# Minibinder variants against RimI

The target is the bacterial ribosomal protein S18 acetylase RimI.

Target sequence: MRLELATQNDFDAIIAFYDDVTERTPEMATYARWSKRKHPTIESIKVYINEGSMYIYREQGVIVGAIAVTMYQGEDYHAIDWSQQVPDEKVAVIHILAVSPGYQGKGIGSEMIREAIRMAKSKGMQAIRLDALASNTPAHKLYKRLGFEYRGQQHLYAKNTGWTDFYFFELKQ

Starting binder sequence: RIRFRTEEEFERYLREEFEEAEDVAEEERGRVVEVRKRGITYLAILFLRNGRPYRYYLQRESDLNQ

Modelled complex:
Amino acid sequence: MRLELATQNDFDAIIAFYDDVTERTPEMATYARWSKRKHPTIESIKVYINEGSMYIYREQGVIVGAIAVTMYQGEDYHAIDWSQQVPDEKVAVIHILAVSPGYQGKGIGSEMIREAIRMAKSKGMQAIRLDALASNTPAHKLYKRLGFEYRGQQHLYAKNTGWTDFYFFELKQ
Amino acid sequence: RIRFRTEEEFERYLREEFEEAEDVAEEERGRVVEVRKRGITYLAILFLRNGRPYRYYLQRESDLNQ
Repeated sequence: MRLELATQNDFDAIIAFYDDVTERTPEMATYARWSKRKHPTIESIKVYINEGSMYIYREQGVIVGAIAVTMYQGEDYHAIDWSQQVPDEKVAVIHILAVSPGYQGKGIGSEMIREAIRMAKSKGMQAIRLDALASNTPAHKLYKRLGFEYRGQQHLYAKNTGWTDFYFFELKQ
Repeated sequence: RIRFRTEEEFERYLREEFEEAEDVAEEERGRVVEVRKRGITYLAILFLRNGRPYRYYLQRESDLNQ
């Protein structure tokens, strides 16, 4: 598996990776409304590393992709009409997937998602879910190509966007 | 899960359950309060319709992906 579990030793490099993505990928600001240190936040990255949920993809010793995969879902997922009832602790959720600007268009994002699917299955997860802003049409297309199904939308609050529409997707296991 | 009939019930619940609370946003559709418990920051989000609560959830700051 190409994904490596991040440790505290990777923290500074991961922060620099997300800084670089947000500074050099205008599409992330346009479609996902990411911006440096506003989303993803340093606090969120610390939480994912501490929980063992943060994964990185390296090329020649350099981080060129990152993904967080939690083995639980939050309460904000409860209002969606999912294909089946699954306990929170049996749902894997994909967060903050990104690829370095110089490495986009090479299938790295798809590869990271496929590895996350295999990892969730190996850990006994019964579903894999994610949210993306309604505006994030590139993400919608990517996940649909990989077999995820649109399950609905909610008007929710996030600190960096305020109130806005989030689309929700699911892959059954 | 947790439901409130009034904003006062919501405020009382936050005071009882969390160590800190700070209003972050108030909009027509709802009210957002940043709270802390055991060193973790959450957003407590209360949805309003005609001035009355109808939905509540607790979000860890990191949980929505976008």

Every structure and binding outcome here comes from computation rather than experiment.

## 1. R29P

The predicted effect of R29P is strongly positive. The binder's loop arginine hydrogen-bonds to and rests against target H155; proline gives up that bond but lies against both H155 and W163. A compact, rigid ring probably suits these aromatic side chains. This variant becomes the template, the design on which further mutations are made.

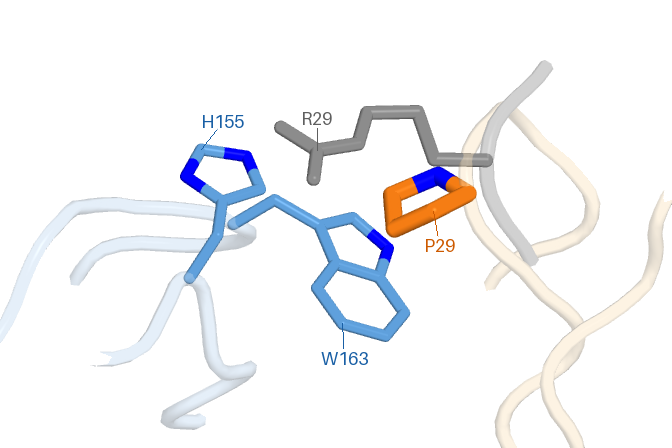
R29P beside target H155 and W163, with the old side chain gray, the new one orange and target residues blue. Throughout, dashed lines are the polar contacts of just the one model drawn; a bond that most other predictions lack is treated as absent in the text.

## 2. S62D

With S62D, the design is expected to be a stronger binder. Serine in this loop only grazes the target, whereas aspartate hydrogen-bonds to target H39, T41 and S44, including the T41 backbone. The carboxylate seems well matched to this cluster of donors, and it joins the template.

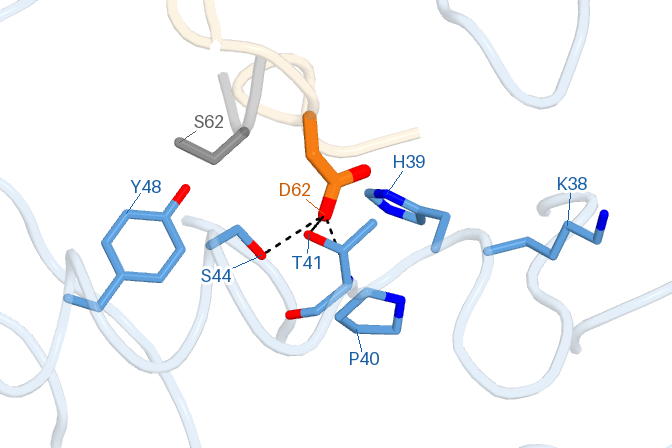
S62D with target H39, T41 and S44.

## 3. V32M

V32M has a strongly negative predicted effect. Valine on the binder's second strand sits against target Y157 and W163. With methionine the complex cannot be modelled reliably, so it is only an inference that the longer side chain fits poorly. Valine stays.

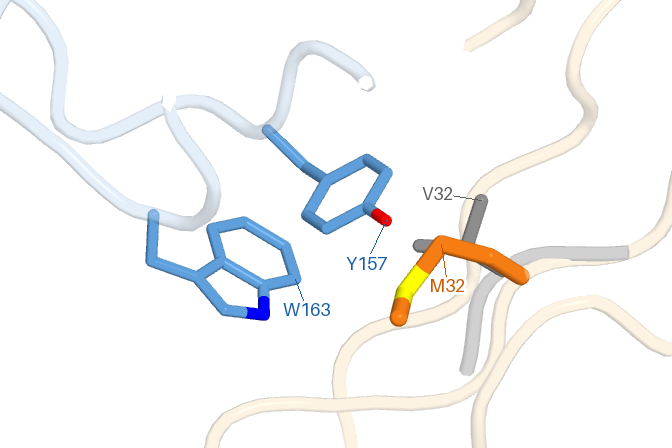
V32M near target Y157 and W163.

## 4. Y57R

The Y57R variant is expected to be a much weaker binder. Tyrosine on the fourth strand contacts target E75, D76 and L156. Arginine might seem a natural partner for those acids, but no dependable binding arrangement emerges, leaving the cause unclear. The template keeps tyrosine.

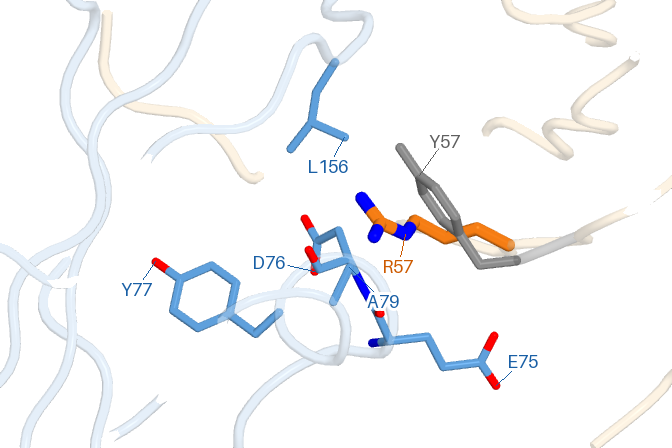
Y57R, overlaid on the template's pose, with target E75, D76 and L156.

## 5. E28V

For E28V, the predicted effect is negative. Both glutamate and valine in this binder loop merely brush target W163, so the contacts do not explain the loss. The mutation is dropped.

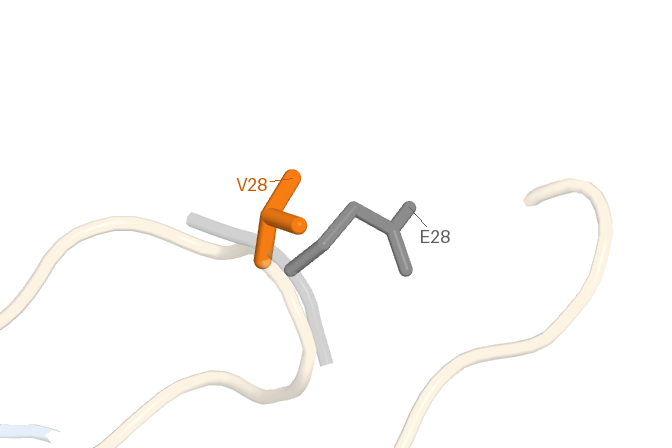
E28V, with no target residue close enough to draw.

## 6. V24L/Y57L/L64F

Together, V24L/Y57L/L64F are expected to make a stronger binder. On the first strand, L24 keeps valine's contact with target Y157 and also reaches K159. Binder L57 stays against target E75 and D76 but leaves L156, which binder F47 now touches. In the tail, F64 adds target A158 to its neighbours D131, L156 and F166. Better nonpolar packing may be responsible, though no single mutation can take the credit. All three enter the template.

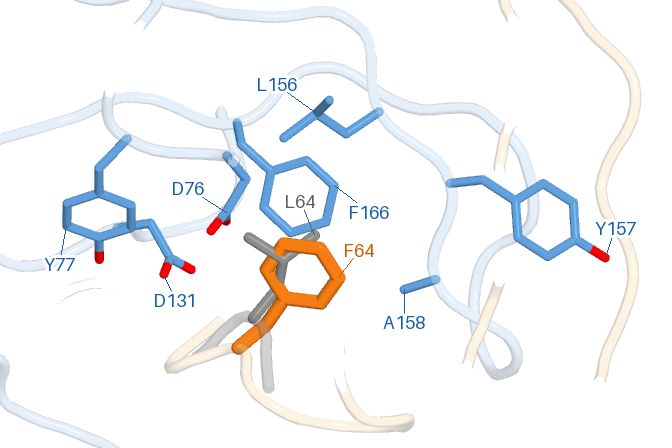
L64F among target D131, L156, A158 and F166.

## 7. L24N

L24N is expected to give a much weaker binder. Leucine lies against target Y157 and K159, while asparagine scarcely reaches Y157. A short polar amide is probably a poor partner for the aromatic ring and the lysine's hydrocarbon stem. Leucine is retained.

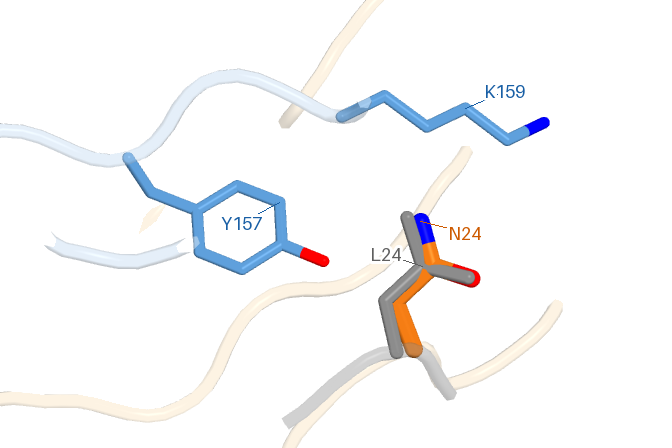
L24N beside target Y157 and K159.

## 8. A25L

The predicted effect of A25L is roughly neutral. Alanine on the first strand skims target Y157 and W163. Leucine settles onto Y157, but binder L24 loses its own contact with that ring, suggesting a trade between neighbours. The template is unchanged.

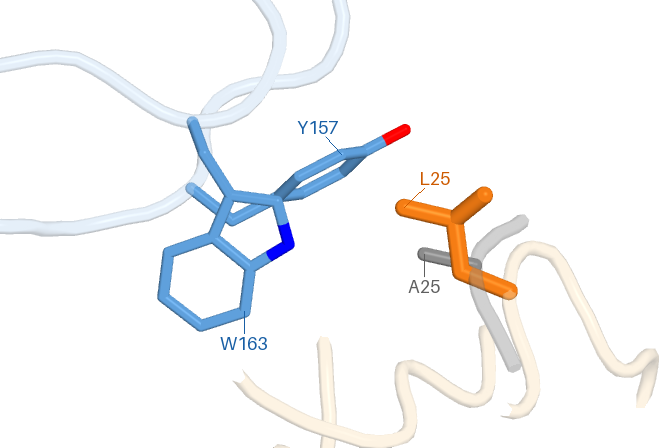
A25L with target Y157 and W163.

## 9. R1F

R1F leaves predicted binding about the same. The binder's N-terminal arginine forms a salt bridge with target E75 and a hydrogen bond to H78, and phenylalanine hardly meets either. These bonds apparently add little, perhaps because a chain end is mobile. Arginine remains.

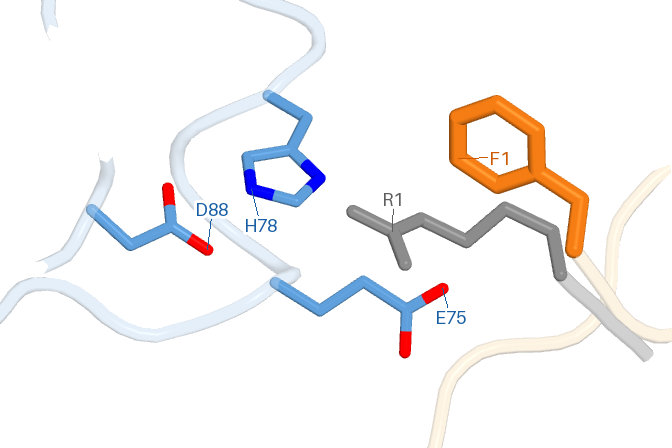
R1F near target E75 and H78.

## 10. E34M/L57G/F64L

For E34M/L57G/F64L, the predicted effect is again about neutral. On the second strand, M34 replaces a salt bridge to target K159 with packing. Binder G57 all but loses target E75 and D76, and binder L64 keeps only target L156 and F166. New contacts from binder E61 and N65 may compensate, but the individual effects cannot be separated. None of the mutations is kept.

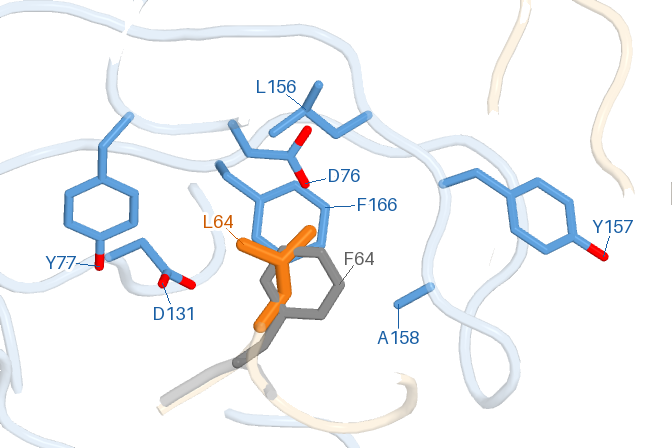
F64L among target D131, L156, A158 and F166.

## 11. E61Y/D62R/D63L

E61Y/D62R/D63L is expected to produce a weaker binder. In the tail, Y61 exchanges a salt bridge to target K159 for contact with V47. Binder R62 loses aspartate's hydrogen-bond network, and binder L63 loses a bond to target Y48. This polar patch seems to prefer the acidic stretch, which is kept, though the three mutations cannot be judged individually.

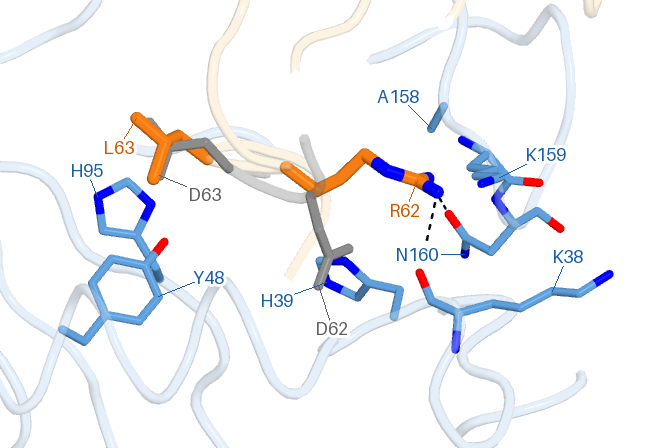
D62R and D63L with target H39, Y48 and K159.

## 12. L24V/R60I/D62S

The predicted effect of L24V/R60I/D62S is strongly negative. Binder V24 no longer reaches target K159. On the fourth strand, I60 still touches target V47 but cannot make arginine's bonds to E51 and Y72. Binder S62 has just a backbone hydrogen bond to target H39. Any of these losses could contribute, and the template stands.

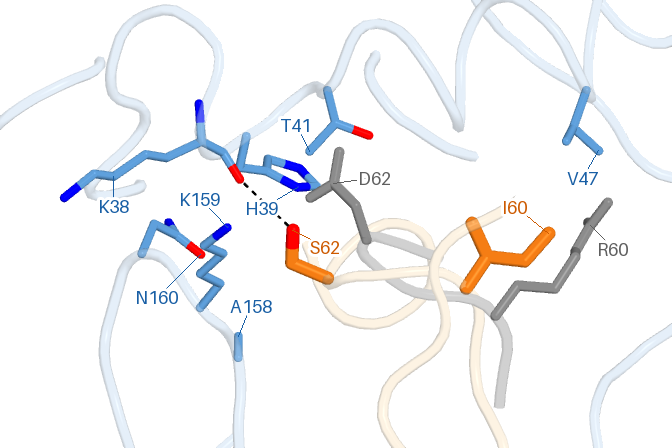
D62S and R60I with target H39, T41 and V47.

## 13. F64A

F64A is expected to bind about as well as the template. Alanine keeps contact with target F166 while giving up D131, L156 and A158. The ring therefore looks dispensable, which argues against it driving the gain in variant 6. With no advantage to alanine, phenylalanine stays.

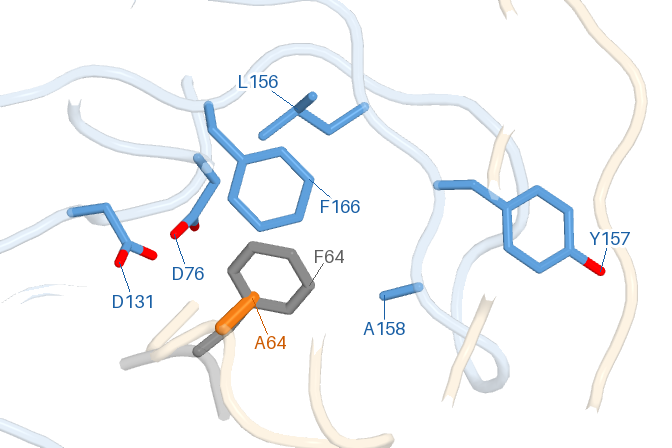
F64A with target D131, L156, A158 and F166.

## 14. R60V

R60V is expected to be a much weaker binder. Arginine lies along target V47, pairs with E51 and hydrogen-bonds to Y72; valine makes no persistent contact. Length and a charged tip both seem to matter, consistent with variant 12. Arginine is kept.

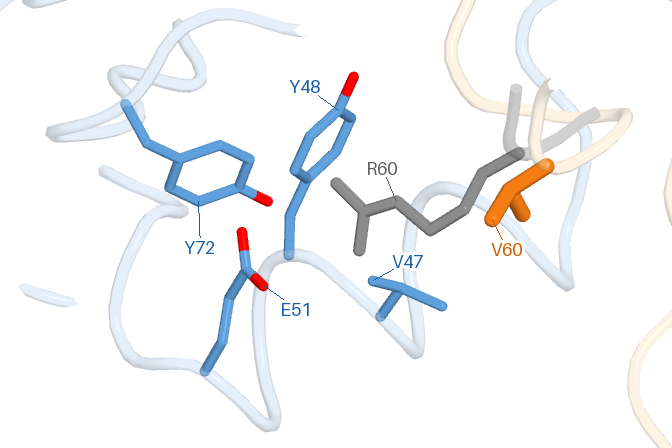
R60V near target V47, E51 and Y72.

## 15. L57H

With L57H, the predicted effect is negative. Leucine contacts target E75 and D76, histidine only D76. That is an incomplete explanation, since glycine makes even less contact and is tolerated alongside the other mutations of variant 10. The template retains leucine.

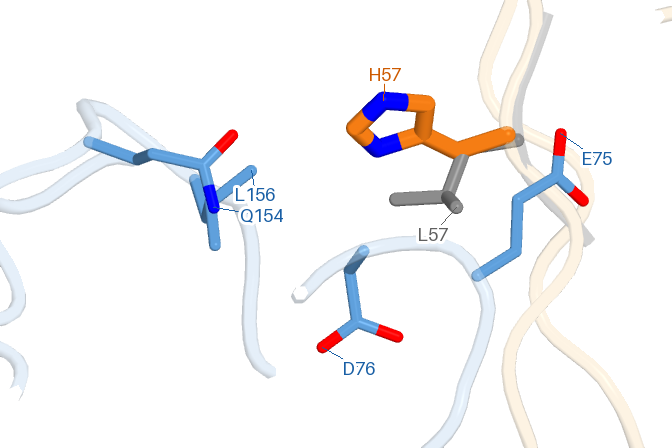
L57H beside target E75 and D76.

## 16. P29L/F47Y/E61S

P29L/F47Y/E61S has a strongly negative predicted effect. Binder L29 keeps target W163 but loses H155. On the third strand, Y47 gains a hydrogen bond to the target H155 backbone but leaves L156, and binder S61 forfeits the salt bridge to target K159. Disturbed packing around target W163 is one plausible cause, although no mutation is isolated. All three are discarded.

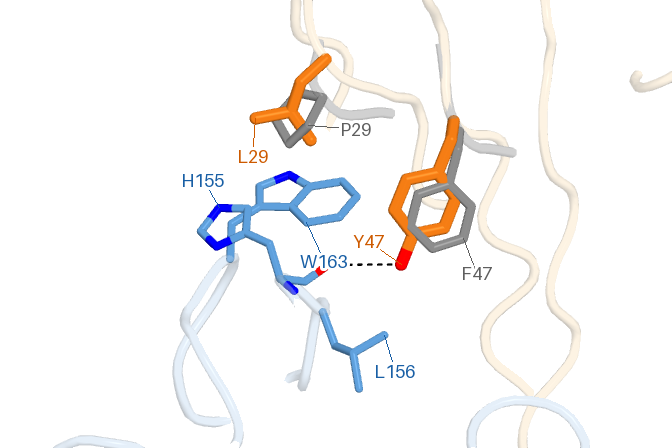
F47Y and P29L with target H155, L156 and W163.

## 17. Q66L

A weaker binder is expected from Q66L. The C-terminal glutamine nestles against target H39, L133 and F166, hydrogen-bonds to N160, and bonds through its backbone to D131 and N136. Leucine preserves only the N136 bond, suggesting that the amide helps seat the tail. Glutamine stays.

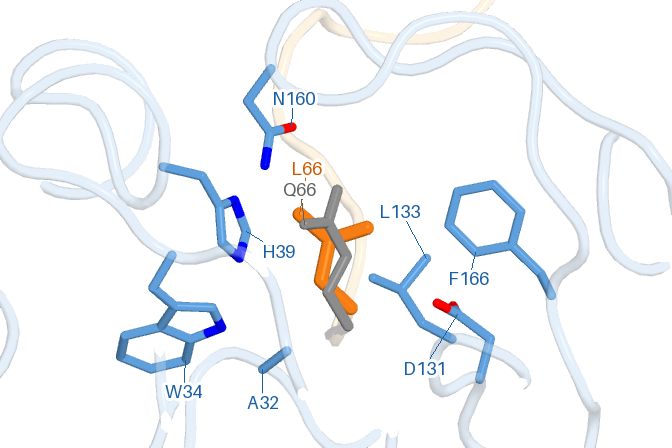
Q66L among target H39, L133, N160 and F166.

## 18. P29R

For the reversion P29R, the predicted effect is strongly negative. Arginine regains its hydrogen bond to target H155 but loses W163, while binder L24 comes away from target Y157 and K159. This mirrors variant 1 and suggests that proline also helps position nearby binder residues. Proline is retained.

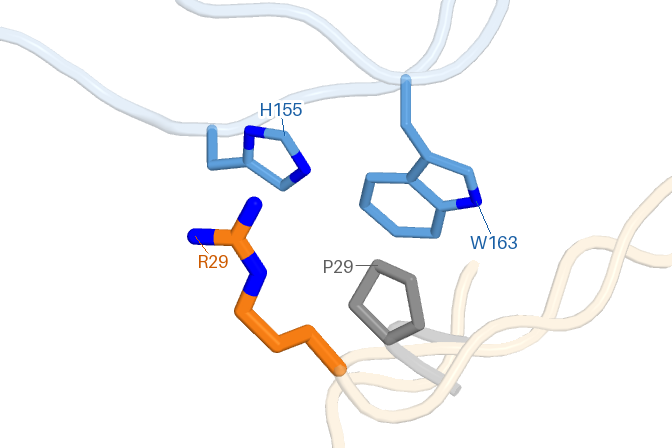
P29R beside target H155 and W163.

## The final design and what RimI favors

The best design is variant 6, which carries V24L/R29P/Y57L/S62D/L64F and is expected to be a much stronger binder than the start.

Final sequence: RIRFRTEEEFERYLREEFEEAEDLAEEEPGRVVEVRKRGITYLAILFLRNGRPYRYLLQREDDFNQ

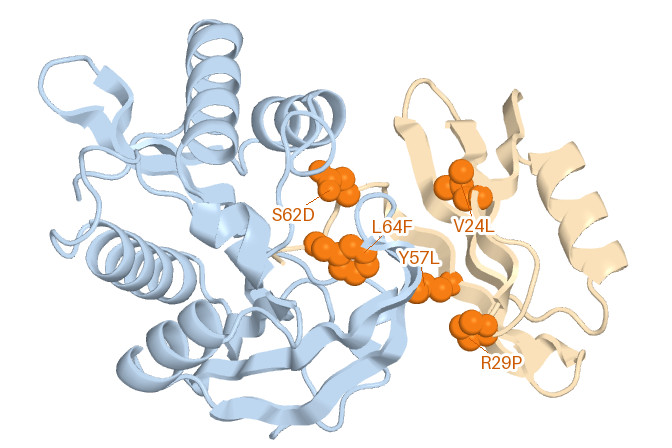
The final complex, with the target pale blue, the binder pale orange and side chains that differ from the start as orange spheres.

Against the target strands bearing H155, Y157 and W163, the predictions favor well-fitted nonpolar side chains: proline at binder position 29, valine at 32 and a hydrophobic residue such as leucine at 24. Elsewhere they favor specific polar partners: arginine at 60 for target E51 and Y72, aspartate at 62 for target H39, T41 and S44, and glutamine at 66 for target N160.

They disfavor arginine at binder position 29, methionine at 32, asparagine at 24, valine at 28, arginine or histidine at 57, and the aliphatic replacements tried at 60 and 66. Positions 1, 25 and 64 tolerate the substitutions tested, so more contact there need not mean stronger predicted binding.